User: The target is a desulfoferrodoxin ferrous iron-binding domain-containing protein from Gammaproteobacteria, possibly just one domain of it.

Target sequence: MDRRSFIQGIGAVGVIAPTFAFAAPTDKICYSDLAGGLFYTEQAPGRWNDKAAKHLPKIEVKVADKGRSKIRVATDHEMRDYEHYIVKHILLDKDFKFLDEHFFNPMVEKQAVSEFEVSNYSGTLYALSVCNKHDTWLNSIEI

Starting minibinder, 65 residues: MKIFFLIKRILKSDIEYYKNNPRGYAVSKEYIKRKFRAYIKFFKKKGFPKKDVRELKKMYEDYFK

A model of the two together, with the target as the first chain:
Amino acid sequence: MDRRSFIQGIGAVGVIAPTFAFAAPTDKICYSDLAGGLFYTEQAPGRWNDKAAKHLPKIEVKVADKGRSKIRVATDHEMRDYEHYIVKHILLDKDFKFLDEHFFNPMVEKQAVSEFEVSNYSGTLYALSVCNKHDTWLNSIEI
Amino acid sequence: MKIFFLIKRILKSDIEYYKNNPRGYAVSKEYIKRKFRAYIKFFKKKGFPKKDVRELKKMYEDYFK
Repeated sequence: MDRRSFIQGIGAVGVIAPTFAFAAPTDKICYSDLAGGLFYTEQAPGRWNDKAAKHLPKIEVKVADKGRSKIRVATDHEMRDYEHYIVKHILLDKDFKFLDEHFFNPMVEKQAVSEFEVSNYSGTLYALSVCNKHDTWLNSIEI
Repeated sequence: MKIFFLIKRILKSDIEYYKNNPRGYAVSKEYIKRKFRAYIKFFKKKGFPKKDVRELKKMYEDYFK
């Protein structure tokens, strides 16, 4: 066996194969398939061009003690009544697994702000913001 | 498939909220109906198994009939 054959085998194992880095999208393939189709994002607003400012959830993280993190999700959207409002926020882990949700009552909750807590979690955290007229919007943060 | 289970979870939660919350009329039948149609269309387009699509249709029919 010559050196080139052995190097080809090593090349398939090493980090010099960018296709292996792209294989990581098995989880992110769900994200890229979702963006602009099922859930909208800032980069892929789909049919809701120019609606991101009022529908994209903003995620803020405050590390608490004992491995707890406080997660604040906010959508800059008017909460006047049931005509047009943010129905809920949903929090998801790096694998799009359901963590928690908060349904809004727009007659009482005049700001679309939710507080969540996660324990012993690091990695990508996704949030969904659901509008009753302009579909569901997705954002993420690394924690 | 992770996304199929997430979508079922989301739809089930919307249905339960509507059923158990008098003010949940804001999560209207029409809103939930539109979400079912959008998700079913998406799963068909992405080639999900016909059994999964039928399961979503069954959930809708059981709840709204």

What is the site like?

Expert: All structures and binding effects here are computed predictions, not laboratory measurements. The site is a hydrophobic surface with charged and polar groups around it. The binder's first helix lies against target Leu34, Ile90, Leu92, Phe98 and Phe103, with polar links to Lys88, Asp95 and Glu101. Its second helix runs from target Tyr82 past Asn132 to Leu38 and Asp33. Each step is compared with the incumbent, the best design so far.

User: How does binding shift, if at all, with I7Q, S13Y and A26F?

Expert: Predicted binding shifts sharply downward, so the starting design stays. Originally, binder Ile7 rests on target Leu38, binder Ser13 hydrogen-bonds to target Glu101, and binder Ala26 meets target Tyr82 and Tyr85. The variant cannot be placed reliably. Making a hydrophobic contact polar while enlarging two small residues may spoil the fit, but no single replacement can be blamed.

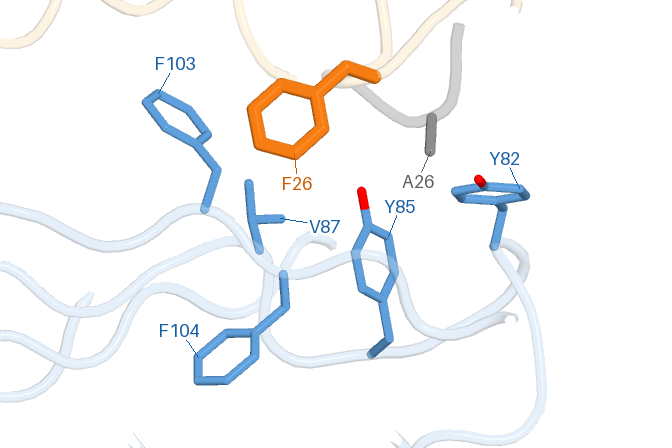
A26F is laid onto the earlier pose near target Tyr82, Tyr85 and Phe103, with the old side chain gray, the new one orange and target residues blue. These views use one predicted model apiece and draw its polar contacts as dashes; only those that persist from model to model count as bonds in the text.

User: Statement: F42Y would impair recognition of the target. True?

Expert: Not true; predicted recognition stays about steady, and the incumbent remains. Binder Phe42 leans on target Leu38. Tyrosine preserves that contact, reaches target Gly37 and hydrogen-bonds to the backbone of target Asp33. The new bond may only repay the cost of taking the hydroxyl out of water.

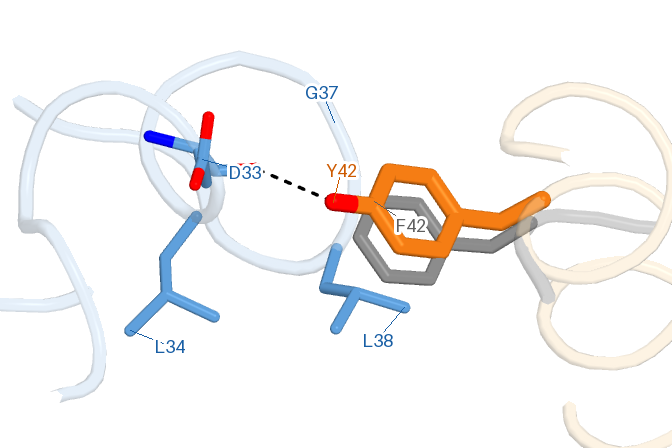
F42Y is shown with target Asp33, Gly37 and Leu38.

User: Good or bad for binding: A26M?

Expert: Neither, by prediction, so it is not kept. Binder Ala26, in the second helix, touches target Tyr82 and bonds through its backbone to target Tyr85. Methionine has no lasting contact, which suggests that those interactions are dispensable.

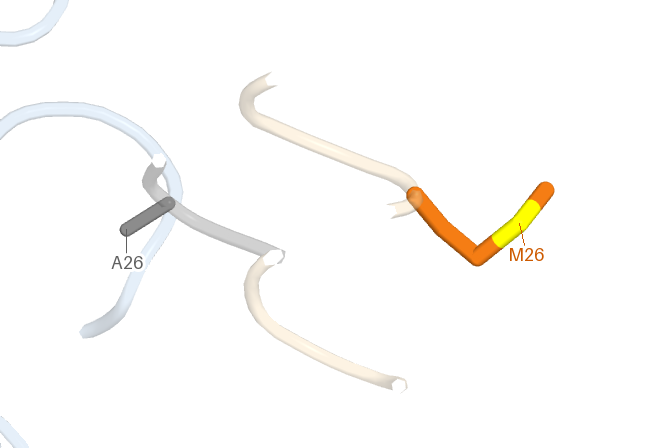
A26M is shown with the old binder laid onto the new pose.

User: Which way does binding move with S13Y and R23F?

Expert: Far downward in the prediction, and both are dropped. Binder position 13 trades its hydrogen bond to target Glu101 for contact with target Phe103, while binder position 23 only grazes target Tyr82 either way. The binder shifts, bringing its Ile7 against target Phe39 and breaking its Arg34 bond to the backbone of target Asn132. S13Y appears in both large setbacks so far, making it a suspect, though it is not isolated.

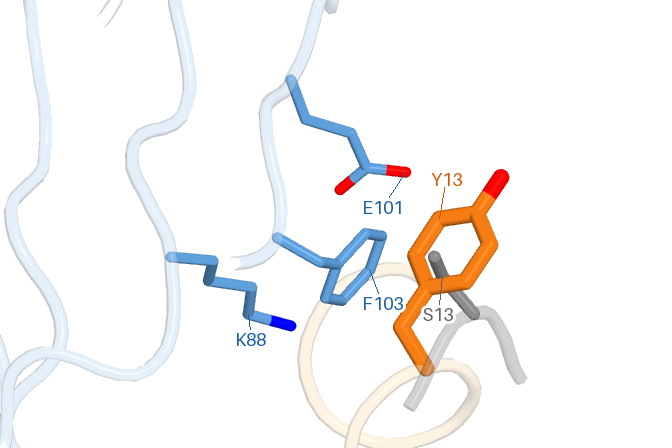
S13Y is shown with target Lys88, Glu101 and Phe103.

User: F42W would impair recognition. True?

Expert: Not true; modelled recognition is about level, so binder Phe42 stays. Tryptophan extends beyond target Leu38 to Ile29, Leu34 and Gry37. There seems to be room for a larger ring, but covering more surface brings no clear benefit.

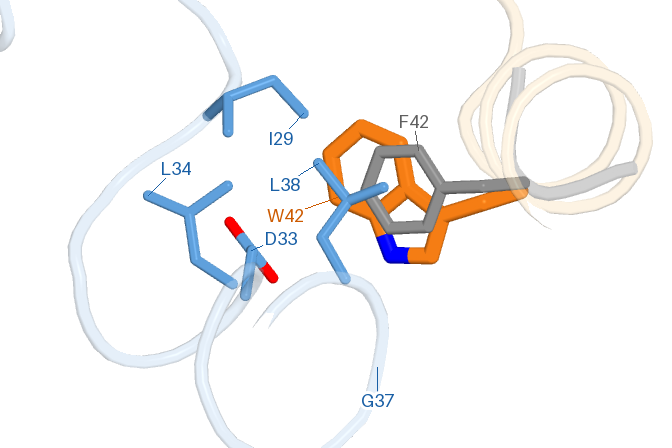
F42W is shown with target Ile29, Leu34, Gly37 and Leu38.

User: Good or bad: I7K, R34E and F42V together?

Expert: Very bad for predicted binding, and none is kept. In the incumbent, binder Ile7 and Phe42 both touch target Leu38, and binder Arg34 bonds to the backbone of target Asn132. The variant finds no dependable placement. Adding a charge and removing a ring beside that leucine could undo the hydrophobic packing, and the charge reversal at binder position 34 may also contribute.

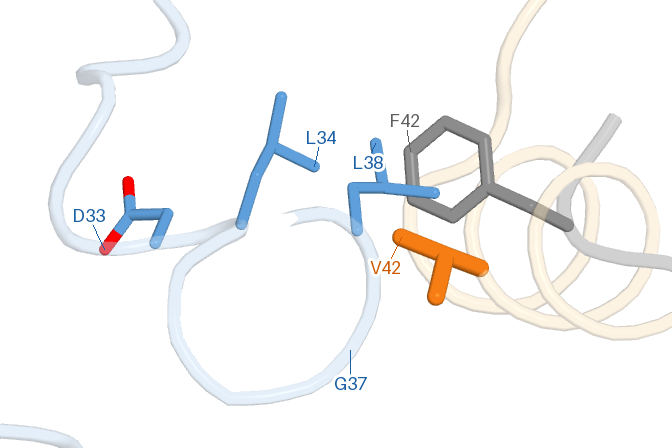
F42V is shown with target Leu34, Gly37 and Leu38.

User: Can you tell me how binding shifts with Y17H, S28N and G47Q?

Expert: Predicted binding shifts upward, and this becomes the incumbent. Binder Ser28, in the second helix, has no stable partner, whereas asparagine lies against target Asn132 and hydrogen-bonds to it and to target Tyr85. Binder His17 keeps the tyrosine's contact with target Phe103, and binder loop position 47 has no lasting contact before or after. The longer reach of the Asn28 amide is a plausible explanation, but the three replacements are not separated.

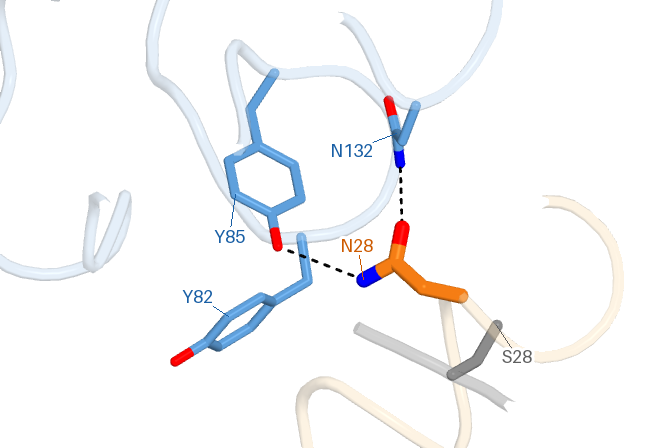
S28N is shown with target Tyr82, Tyr85 and Asn132.

User: Statement: Y18F would impair recognition. True?

Expert: Not true; recognition is expected to hold steady, and the incumbent stands. Binder Tyr18, in the first helix, brushes target Tyr85 and Val87. Phenylalanine settles onto that valine, while binder Arg34 loses a bond to the backbone of target Lys133. These small changes may cancel.

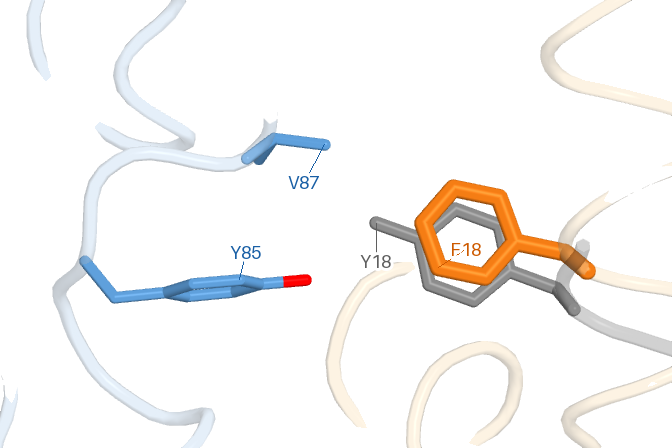
Y18F is shown with target Tyr85 and Val87.

User: Is D14M good or bad for binding?

Expert: Bad, as modelled, so it is discarded. Binder Asp14, in the first helix, forms a salt bridge with target Lys88, whereas methionine only skims that lysine and target Phe103. Binder Ser13 and Lys35 gain links to target Lys88 and Asp135 respectively, and binder Arg34 loses its bond to target Lys133. As a lone replacement, this is good evidence that the site favors a negative charge here.

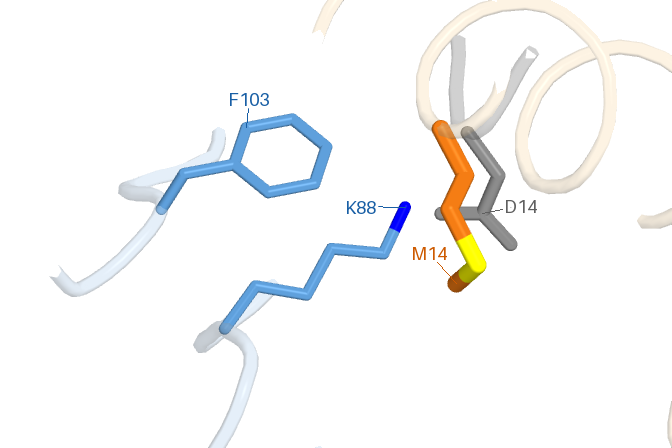
D14M is shown with target Lys88 and Phe103.

User: Does binding shift with K46H?

Expert: Predicted binding hardly shifts, and the lysine stays. Binder Lys46, late in the second helix, forms a salt bridge with target Asp33. Histidine gives up the bridge but touches target Ile29 and Asp33, while binder Lys2 pairs with target Asp27, possibly making up the difference.

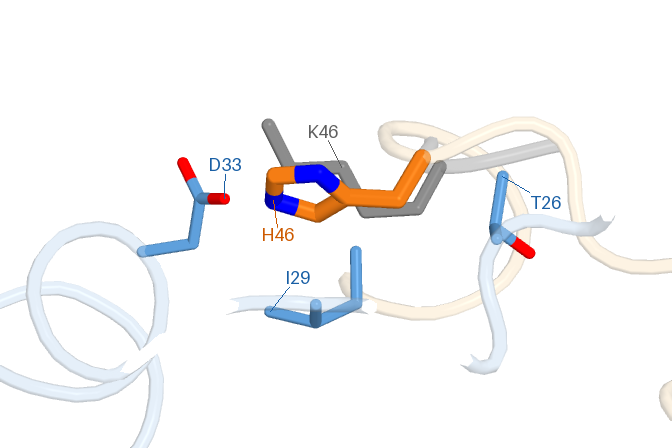
K46H is shown with target Thr26, Ile29 and Asp33.

User: I7V would impair recognition. Is that true?

Expert: No; computed recognition is about the same, and the incumbent holds. Binder Ile7 sits against target Leu38 and Phe39, while the shorter valine scarcely reaches the leucine. Binder Arg34 again loses its bond to target Lys133. This first-helix position apparently tolerates a smaller hydrophobic side chain.

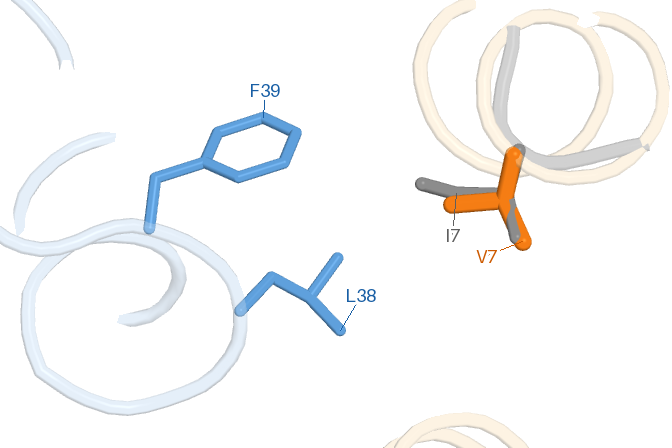
I7V is shown with target Leu38 and Phe39.

User: Good or bad: F42Y, now on this incumbent?

Expert: Neither, the prediction says, so it is left out. Both rings at binder position 42 rest on target Leu38, this time without an added hydrogen bond. Binder Arg34 loses its links to target Lys133 and Asp135, apparently at little cost.

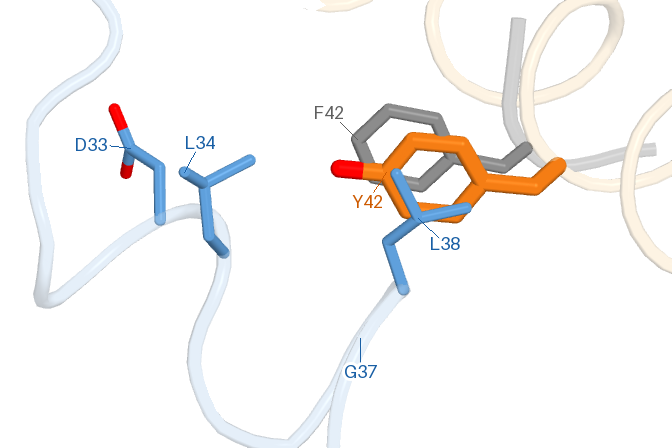
F42Y is shown beside target Asp33, Leu34 and Leu38.

User: How does binding shift with G24A?

Expert: Upward in the prediction, giving a new incumbent. Binder Gly24, early in the second helix, hardly reaches target Tyr82, but alanine rests against it. The added methyl probably fills a small gap by the ring, and alanine also generally stabilizes a helix relative to glycine. The gain comes despite binder Arg34 losing its bond to target Lys133.

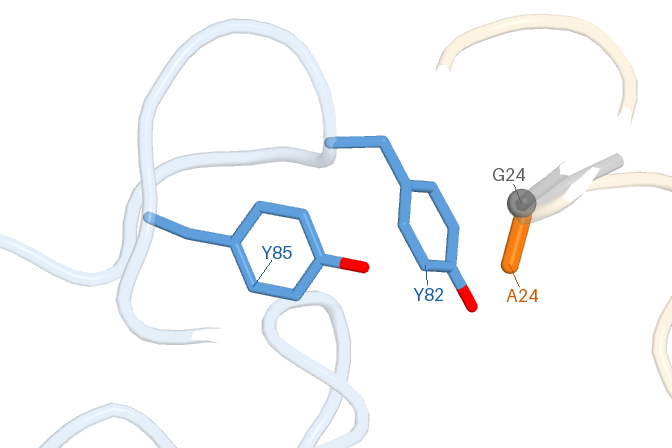
G24A is shown with target Tyr82 and Tyr85.

User: Statement: I15V would impair recognition. True?

Expert: Not true; predicted recognition stays steady, and isoleucine is retained. Neither residue at this position in the binder's first helix makes lasting contact with the target, which probably explains the indifference.

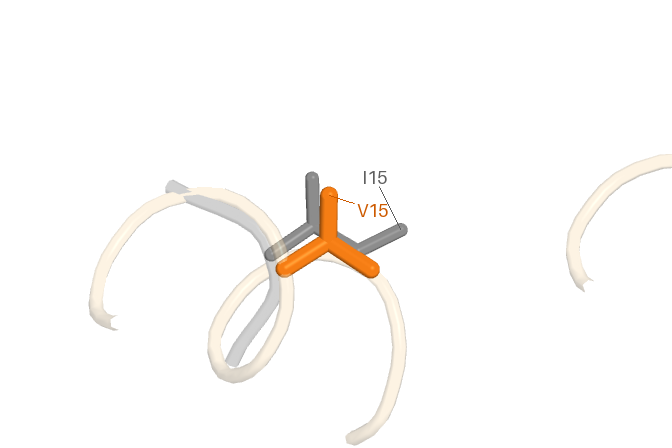
I15V is shown with no target residue near enough to draw.

User: Good or bad for binding: H17R with Y31A?

Expert: Bad by a large predicted margin, so neither is adopted. Binder Tyr31 lies against target Asn132 and hydrogen-bonds to the backbone of target Cys131; alanine loses the bond and most of the contact. Binder Arg17 still meets target Phe103, as histidine does, and binder Met1 gains contact with target Asp95. Losing the tyrosine looks the likelier cause, though the arginine cannot be cleared.

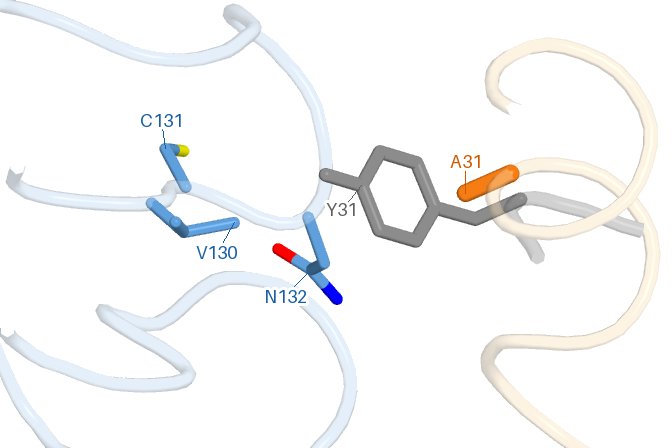
Y31A is shown with target Val130, Cys131 and Asn132.

User: What shift, if any, comes with Y18F and K46F?

Expert: Essentially none is predicted, and the incumbent stays. Binder position 18 only brushes target Tyr85 and Val87 either way. Binder Phe46 keeps the lysine's contacts with target Ile29 and Asp33, minus the salt bridge. Binder Leu6 gains target Phe96 and binder Arg34 bonds to target Asn132, perhaps offsetting the hydrogen bonds that binder Asn28 and Tyr31 lose to target Tyr85 and Cys131.

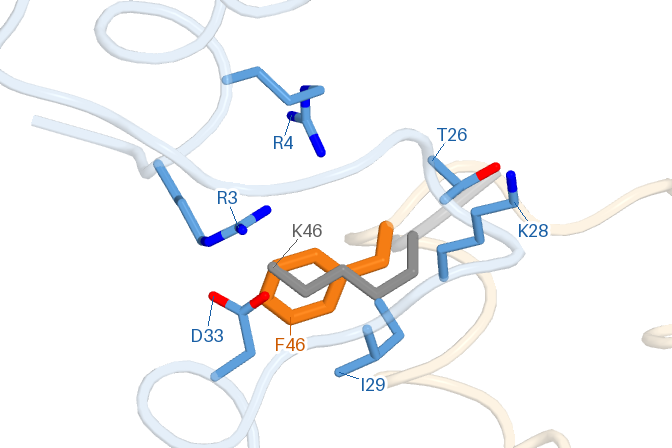
K46F is shown with target Lys28, Ile29 and Asp33.

User: M1N with V53I would impair recognition. True?

Expert: Not true; recognition is predicted to improve, and both join the incumbent. Binder position 1 swaps a faint contact with target Asp27 for one with target Ile29. Binder position 53, in the third helix, has no regular target contact either way. Binder Ile3 and Leu6 gain target Phe96, and binder Phe42 takes over packing against target Asp33 from binder Lys46. A subtle resettling is possible, but the replaced residues' own contacts don't explain the gain.

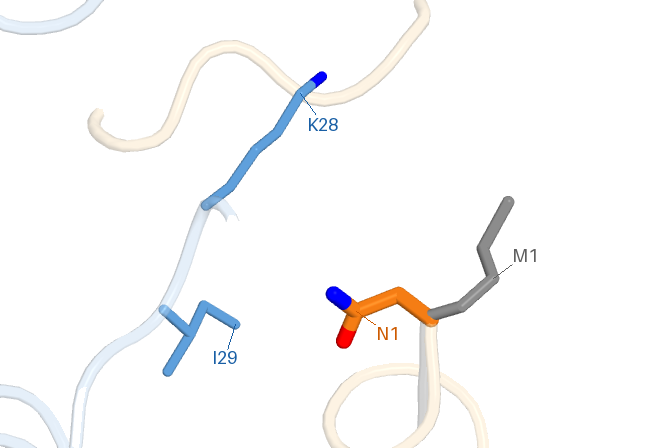
M1N is shown near target Lys28 and Ile29, with the old binder laid onto the new pose.

User: Good or bad: K2R, I7V and N28L?

Expert: Bad for predicted binding, so all three are dropped. Binder Arg2 touches target Asp95 without the lysine's salt bridge, and binder Leu28 touches target Tyr85 and Asn132 without the asparagine's hydrogen bonds. Binder Val7 grazes target Leu38 but no longer Phe39. Binder Tyr18 gains contacts, while binder Leu6, Arg23 and Tyr31 lose some. Since I7V alone is neutral on an earlier incumbent, the missing polar links are the likelier cause.

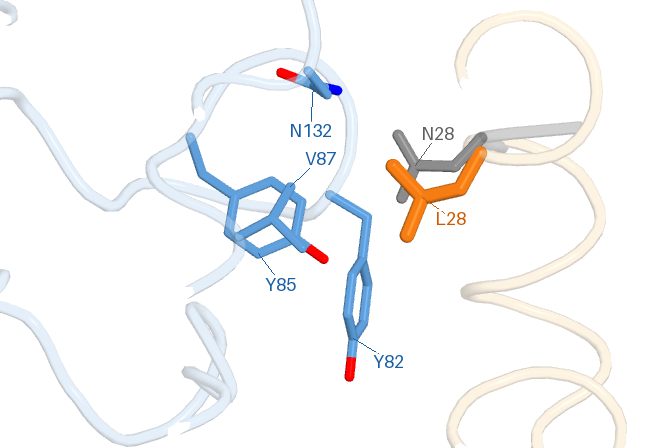
N28L is shown with target Tyr82, Tyr85 and Asn132.

User: Which design comes out best overall?

Expert: The one carrying M1N, Y17H, G24A, S28N, G47Q and V53I. It is predicted to bind far better than the start, with a confidently modelled interface.

Its sequence: NKIFFLIKRILKSDIEHYKNNPRAYAVNKEYIKRKFRAYIKFFKKKQFPKKDIRELKKMYEDYFK

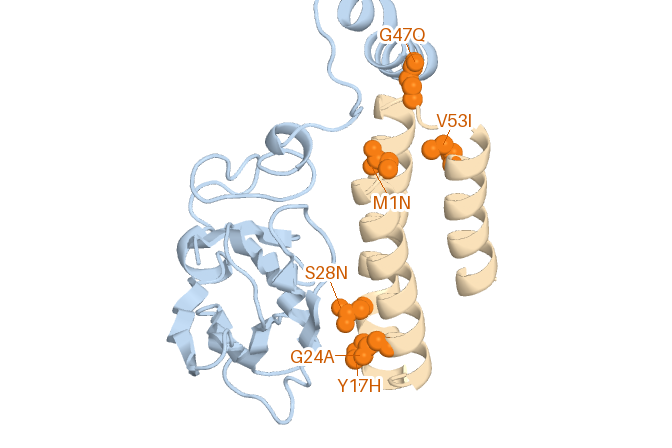
The whole final complex shows the target in pale blue and the binder in pale orange, with side chains that differ from the start as orange spheres.

User: What does this target want from a binder?

Expert: The predictions favor a hydrophobic face with well-placed polar partners. On the first helix, binder Ile3, Leu6 and Ile10 cover target Leu34, Phe96, Leu92 and Ile90, though none is varied here. Binder position 14 favors an acid facing target Lys88, and a ring at binder position 17 suits target Phe103. Binder Lys2 and Ser13 seem worth keeping opposite target Asp95 and Glu101.

On the second helix, alanine at binder position 24, against target Tyr82, is the only gain traced to one replacement. Combined steps support an amide at binder position 28 for target Tyr85 and Asn132, and tyrosine at binder position 31 for target Cys131 and Asn132. Binder position 42 accepts phenylalanine, tyrosine or tryptophan over target Leu38, and binder position 46 can do without its salt bridge.

The predictions disfavor removing the binder's acid at 14. Less certainly, because the replacements come in groups, they disfavor polar or charged residues at 7, bulk at 13, loss of hydrogen bonding at 28 and truncation at 31. Extra contacts alone do not ensure better predicted binding.